The target is an MmcQ/YjbR family DNA-binding protein from Alphaproteobacteria: MTTRDLTNKICASLPGSENSDPWKDVGKSADHDGPRHDVWKIGGKMYACVGSKTPGVSVKTDSIETAQMLIDVGLGTKAPYFHRSWVLLNEDVDEDELRHRLIGAYKIIRGKLTKKAQAALPPFEG

The starting binder is a nanobody: QVQLVEYGGGSVQAGGYLRLSCVASGSVSSIYSMGWYRQAPGKERELVASISSSGSTRYADSVKGRFTISRDNAKNTVYLQMNSLKPEDTAVYYCAALPRYSPTGLYWGQGTQVTVSS

Computed backbone of the complex, before any changes:
């Protein structure tokens, strides 16, 4: 199972989590030689992204300091085109680490939604 | 929750040395990375050194060759040996820990003052 497939499986399991793939909107298959993205959102806001050309998965963290520590310990690199609180996790992170970072990113972004928007989502307890 | 307590801060003259330690306690299953950050008056907090549970280290350029980080995984303790201290090293030094499975990110100590006088 690829890092993309595992990321998509985990993110799809999270309540109210939505996938966006801009290249599917042009009626072309995934085997086209264009960029393909799996963008994961909660309440319309992105929390994780898998790009077609850059290995790994970009995830939101709770602070610049957390993102830098993940980079410092070799779990990821600076996420291009994202705020410094995001990290691009390496493809070789183990499944438990990937799962915790994806769930963490989801919780951060879900928690930043208005109380009305959060109440409109399916419950999340974990 | 994790509690971090720093030891070993103090005042020394330039060229001197200090050894800091930081003990992590509380309910964590494992700590993936520990390290030291510092903040001088009027400056942003910066990484000084970090060490993973496997022993991989990173250092700020300003301290390479002078500071050494080590850890005792059994005691959840990290050490910082600071040699050839300069007045520019004057700061509050904070211990930080990243538990392997924590979704909340870093845990921080309350800090210990290091003062290097010329």
């Amino acid at each position: 199972m690829t890092t993309r497939d595992l990321t998509n499986k985990i993110c799809a399991s999270l309540p109210g989590s939505e996938n966006s793939d801009p290249w599917k909107d042009v009626g072309k298959s995934a085997d086209h030689d264009g960029p393909r993205h799996d963008v994961w959102k909660i309440g319309g806001k992105m929390y994780a992204c898998v790009g077609s050309k850059t290995p790994g998965v970009s995830v939101k963290t709770d602070s610049i300091e957390t993102a830098q520590m993940l980079i410092d310990v070799g779990l990821g690199t600076k996420a291009p085109y994202f705020h410094r609180s995001w990290v691009l996790l390496n493809e070789d992170v183990d499944e438990d680490e990937l799962r915790h970072r994806l769930i963490g990113a989801y919780k951060i972004i879900r928690g930043k939604l208005t109380k009305k928007a959060q109440a409109a989502l399916p419950p999340f307890e974990g | 929750q994790v509690q971090l307590v720093e030891y070993g801060g103090g005042s020394v003259q330039a060229g001197g040395y200090l050894r800091l330690s930081c003990v992590a306690s509380g309910s964590v299953s494992s700590i993936y990375s520990m390290g030291w950050y510092r903040q001088a008056p009027g400056k942003e907090r910066e990484l000084v050194a970090s060490i993973s549970s496997s022993g991989s280290t990173r250092y700020a350029d300003s301290v390479k060759g002078r500071f050494t980080i080590s850890r005792d995984n059994a005691k959840n303790t990290v050490y910082l040996q600071m040699n050839s201290l300069k007045p520019e090293d004057t700061a509050v030094y904070y211990c930080a820990a990243l538990p392997r499975y924590s979704p909340t990110g870093l845990y921080w100590g309350q800090g210990t003052q290091v003062t290097v006088s010329s």

The site spans target helices around Glu65 to Val73 and Asp96 to Lys107, plus nearby loops. Numbering is sequential along each chain, not by an antibody scheme, and mutations always refer to the binder. All structures and effects here are computed predictions about the interface, not measurements.

The starting nanobody, the initial running best, has no reliably modelled binding position, so its contacts are unknown. The first design, p.Arg58Lys/p.Leu98Met, changes CDR2 and CDR3. Predicted recognition of the target is poorer. Neither conservative swap settles the placement, and both are dropped.

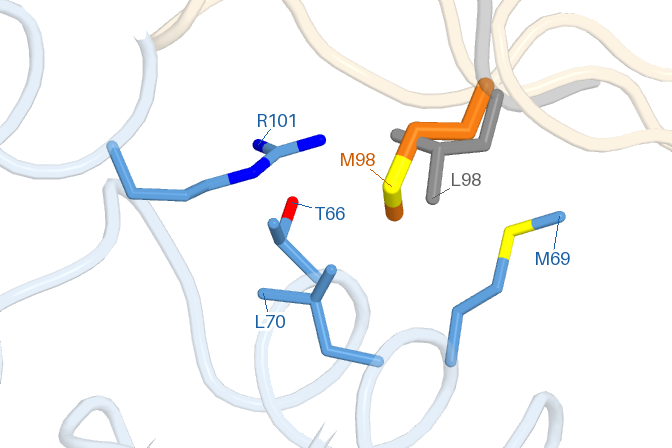
The p.Leu98Met mutation with target Thr66, Met69, Leu70 and Arg101; close-ups show old side chains in gray, new ones in orange and target residues in blue. Here and below, any dashes link polar atoms that lie close in one sampled model; only those that persist from model to model count as bonds in the text.

With p.Gly105Glu, flexible CDR3 gains an acid. The modelled grip is looser than before. Placement remains uncertain, so no contact explains why.

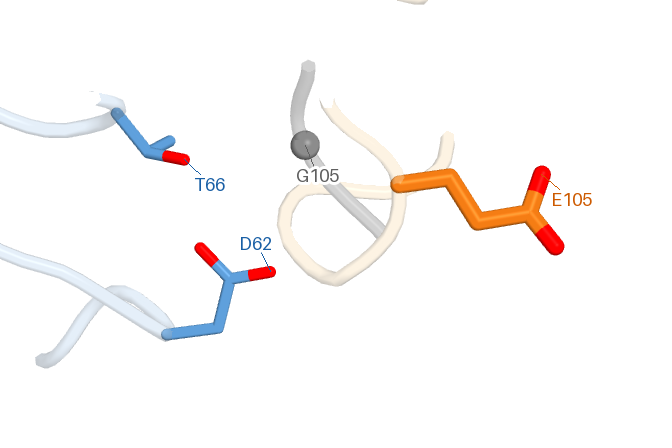
The p.Gly105Glu mutation with target Asp62 and Thr66.

Next, p.Arg100Trp/p.Thr104Ile replaces two polar CDR3 residues with hydrophobic ones. Binding is predicted to be worse, and the added nonpolar surface yields no dependable docking.

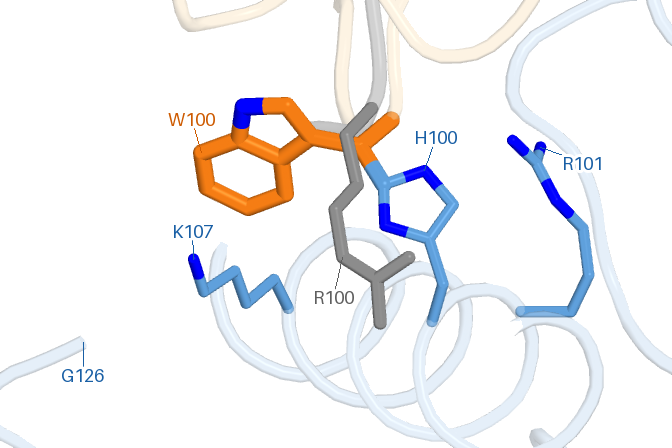
The p.Arg100Trp mutation with target His100, Arg101, Lys107 and Gly126, the old binder overlaid on the new pose.

The p.Tyr32Ser/p.Ser50Met design removes a CDR1 ring and lengthens a CDR2 side chain. Computed recognition is poorer, again without a trustworthy complex to interpret.

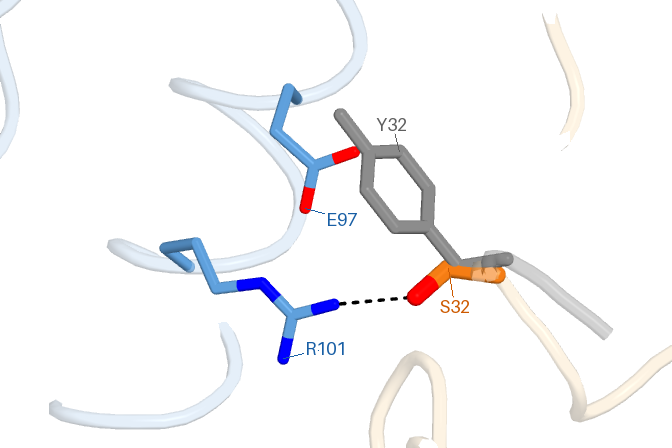
The p.Tyr32Ser mutation with target Glu97 and Arg101, the old binder overlaid on the new pose.

In p.Arg58Asp/p.Leu106Phe, a CDR2 charge is reversed and CDR3 gains a ring. The predicted grip is looser and the placement unresolved, so the starting sequence remains the running best.

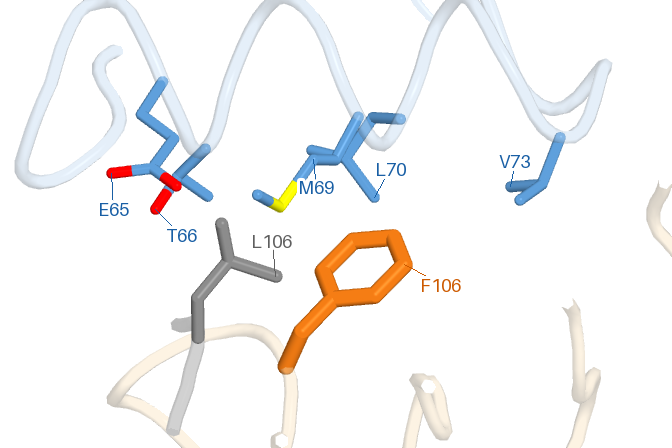
The p.Leu106Phe mutation with target Glu65, Thr66, Met69, Leu70 and Val73.

The p.Pro103Tyr mutation replaces a CDR3 proline that has no established contacts. Predicted binding is far better. A defined complex emerges, with the tyrosine against target His100, Ile103, Gly104 and Lys107. Its broad ring probably covers this helix face well, and removing proline may also free the backbone. This becomes the running best.

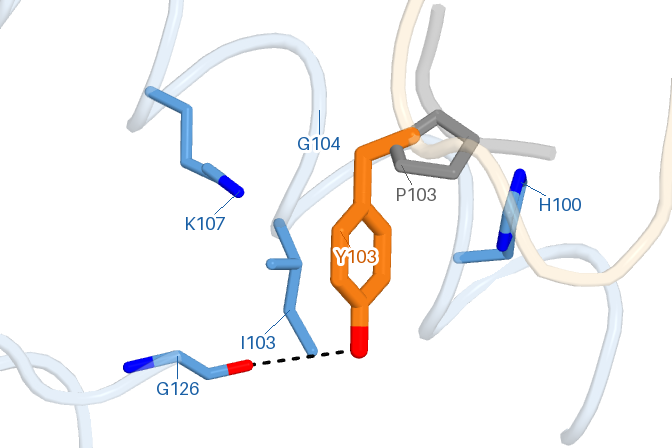
The p.Pro103Tyr mutation with target His100, Ile103, Gly104, Lys107 and Gly126.

The p.Tyr103Pro/p.Thr104Leu design reverses that change and replaces binder Thr104, which rests against target Asp62 and Ile108. Modelled recognition is far poorer. The nanobody shifts, the proline reaches only target His100, and the leucine merely grazes the surface. Losing the ring is a likely cause, though the leucine may contribute.

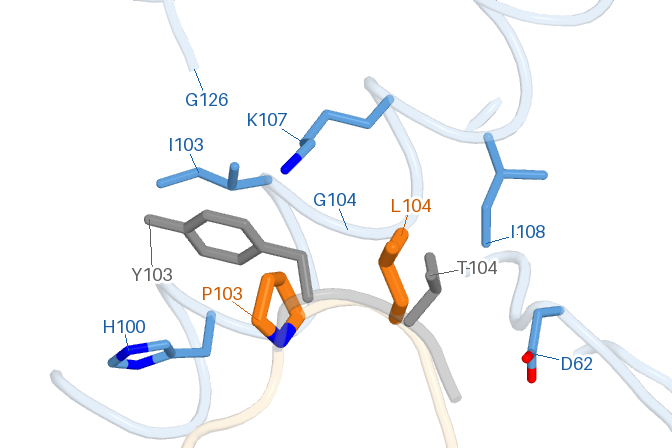
The p.Tyr103Pro/p.Thr104Leu mutations with target Asp62, His100, Ile103, Gly104, Lys107, Ile108 and Gly126.

Returning to the running best, p.Leu106Met alters a CDR3 leucine lying against target Glu65 and Met69. The computed grip is far looser, and the nanobody can no longer be placed reliably. Methionine is also hydrophobic, so leucine's compact, branched shape seems to matter.

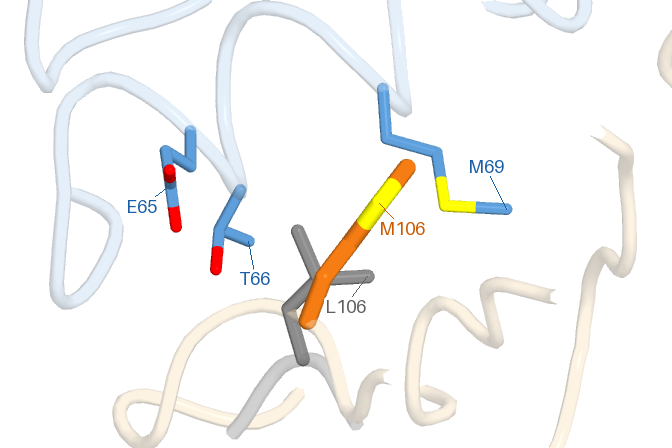
The p.Leu106Met mutation with target Glu65, Thr66 and Met69, the variant overlaid on the earlier pose.

In p.Met34Thr/p.Pro99Leu, the outgoing residues make only slight contact: CDR1 Met34 with target Met69 and Val73, and CDR3 Pro99 with target His100. Binding is predicted to be better. Thr34 stays peripheral, while the Leu99 backbone hydrogen-bonds to target Arg101. The nanobody shifts, moving its Tyr32 from target Asp96 and His100 to Leu75, and bringing its Tyr37 against target Glu65. A less constrained CDR3 may help, but the mutations are not tested separately. Both join the running best.

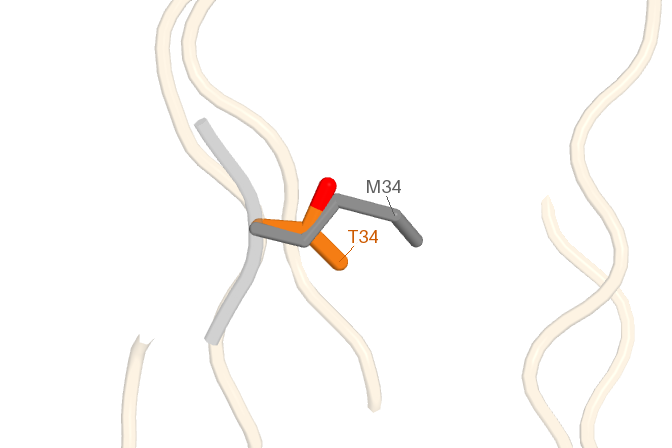
The p.Met34Thr mutation, the old binder overlaid on the new pose, with no target residue near enough to draw.

The p.Ser33Gly/p.Ser54Asp design changes CDR1 Ser33, which touches target Met69, and CDR2 Ser54, which has no stable partner. Predicted recognition is far better. Gly33 only brushes target Met69 and Val73, and Asp54 makes no lasting contact. Instead, binder Ser50 now meets target Met69 and hydrogen-bonds to Asp72, while binder Ser52 reaches target Val73. Glycine may let CDR2 approach the helix, although the aspartate could also contribute. Both are carried forward.

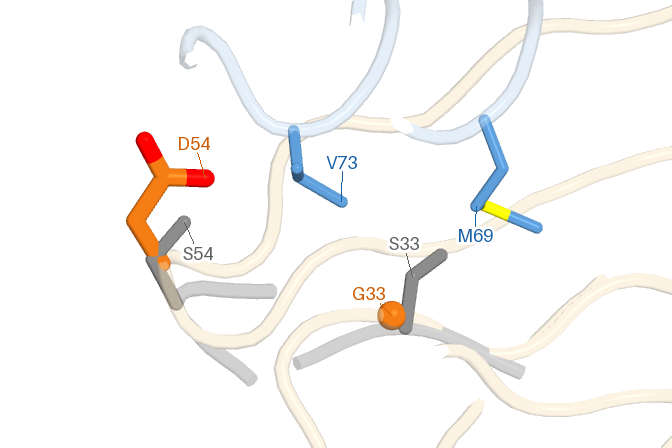
The p.Ser33Gly/p.Ser54Asp mutations with target Met69 and Val73.

Next, p.Ser50Tyr/p.Tyr101Lys replaces that Ser50 along with CDR3 Tyr101, which lies across target Asp94, Asp96, Glu97 and His100 and hydrogen-bonds to Asp94. The modelled grip is looser. Lys101 forms a salt bridge with target Asp96 but loses Asp94. Tyr50 reaches target Val73, while binder Ser52 and Arg58 lose packing. Bulk may crowd CDR2, and a charge pair may not make up for a ring. The running best stands.

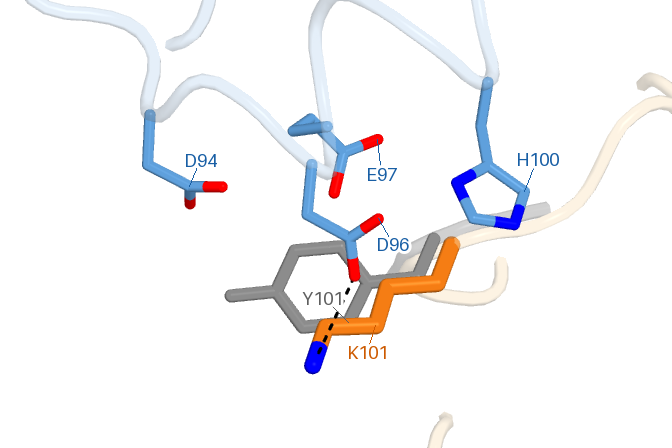
The p.Tyr101Lys mutation with target Asp94, Asp96, Glu97 and His100.

The p.Tyr101Gln/p.Tyr103Ile design removes that same Tyr101 and binder Tyr103, now resting on target His100 and Ile103. Computed binding is far worse. The nanobody shifts, Gln101 finds no steady partner, and the isoleucine sits by target Gly104, Lys107 and Ile108. Together, the rings probably anchor CDR3 around target His100.

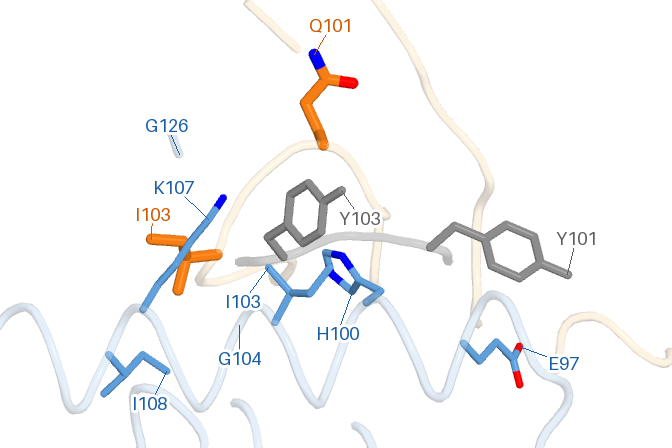
The p.Tyr101Gln/p.Tyr103Ile mutations with target Glu97, His100, Ile103, Gly104, Lys107, Ile108 and Gly126.

With p.Arg100Val, the mutation falls on a CDR3 arginine that just skims target Glu97. Predicted recognition is poorer. Valine makes equally slight contact, and binder Tyr32 even gains a hydrogen bond to target Glu97. The contacts do not explain the decline, but a positive charge may suit this acidic neighborhood.

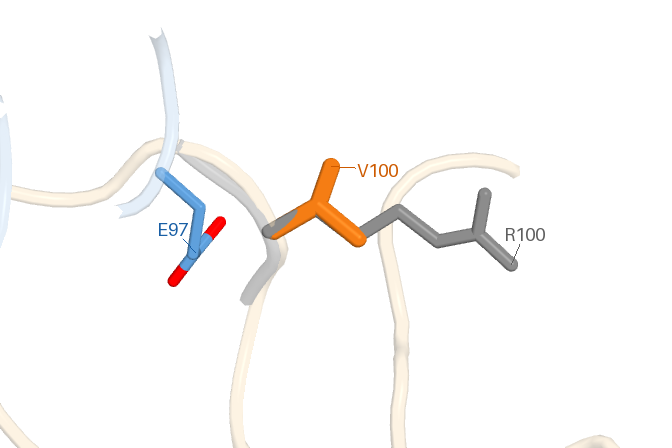
The p.Arg100Val mutation with target Glu97.

In p.Tyr32His/p.Arg58Met, the outgoing tyrosine covers target Val73 and Leu75, and the arginine lies along target Gln68 and Asp72, forming a salt bridge with the latter. The predicted grip is about as tight as before. His32 keeps the tyrosine's partners, and Met58 still touches target Asp72. A smaller ring seems adequate and the salt bridge dispensable, unless the effects cancel. Neither mutation is kept.

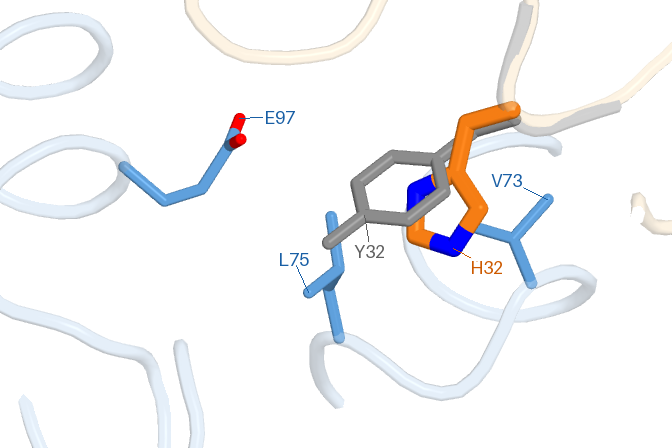
The p.Tyr32His mutation with target Val73, Leu75 and Glu97.

The p.Tyr32Val/p.Leu98Trp design changes the same tyrosine and CDR3 Leu98, which nestles against target Met69 and Leu70. Modelled binding is far worse, and no reliable placement remains. Tryptophan may be too large here, valine too short, or both.

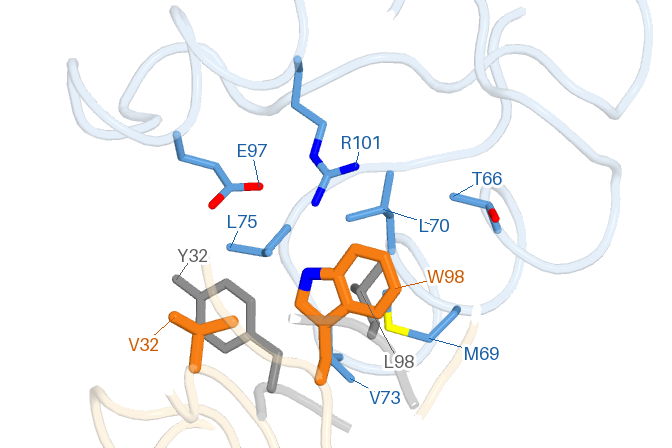
The p.Tyr32Val/p.Leu98Trp mutations with target Thr66, Met69, Leu70, Val73, Leu75, Glu97 and Arg101.

Next, p.Leu99Gln/p.Tyr103His alters the leucine whose backbone bonds to target Arg101 and the tyrosine on target His100 and Ile103. Computed recognition is poorer. Those contacts survive, and binder Arg100 gains salt bridges to target Asp94 and Glu97, so the cause is unclear. The more polar replacements may be less favorable to bury.

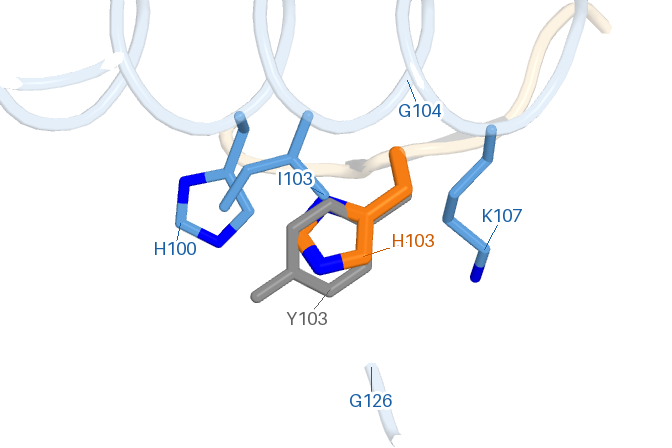
The p.Tyr103His mutation with target His100, Ile103, Gly104, Lys107 and Gly126.

The p.Ser52Gln/p.Tyr101Gln design replaces the serine touching target Val73 and the tyrosine spanning target Asp94, Asp96, Glu97 and His100. The predicted grip is far looser. Gln52 hydrogen-bonds to the backbone of target Val73 and Gly74, but Gln101 again has no stable contact, and binder Tyr32 leaves target Val73 and Leu75. The new bonds apparently cannot offset these losses.

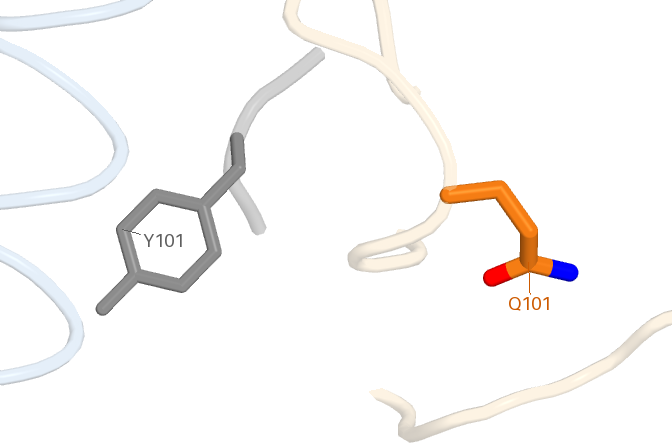
The p.Tyr101Gln mutation, the old binder overlaid on the new pose, with no target residue near enough to draw.

The overall best is p.Ser33Gly/p.Met34Thr/p.Ser54Asp/p.Pro99Leu/p.Pro103Tyr, with a confidently modelled interface and far better predicted binding than the start: QVQLVEYGGGSVQAGGYLRLSCVASGSVSSIYGTGWYRQAPGKERELVASISSDGSTRYADSVKGRFTISRDNAKNTVYLQMNSLKPEDTAVYYCAALLRYSYTGLYWGQGTQVTVSS

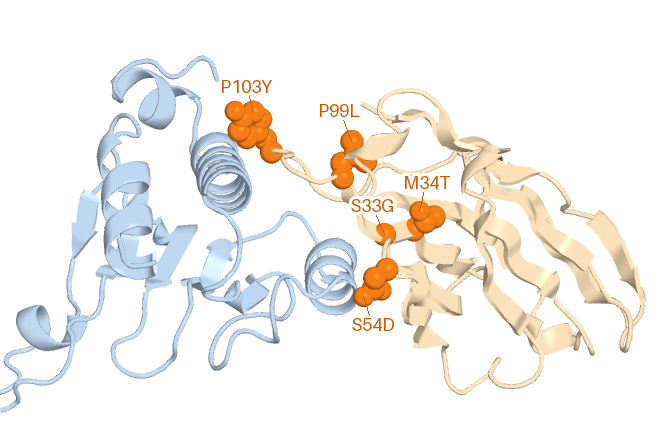
The final complex, with the target pale blue, the binder pale orange and side chains that differ from the start as orange spheres.

For this target, the predictions favor tyrosines at binder positions 101 and 103, the former across the acidic patch and both against target His100. They favor leucines at binder positions 98 and 106 beside target Met69, a ring at 32 over target Val73 and Leu75, and arginine over valine at 100. Small residues at 33, 50 and 52 appear to suit the helix bearing target Asp72. The backbones of binder Leu99, Ser102 and Thr104 hydrogen-bond to target Arg101, while framework Tyr37, Arg45 and Trp108 meet target Glu65.

The predictions disfavor proline at binder position 103 and methionine at 106. Less certainly, because these changes come in pairs, they disfavor proline at 99, extra bulk at 50, 52 or 98, and giving up Tyr101, even for a new salt bridge.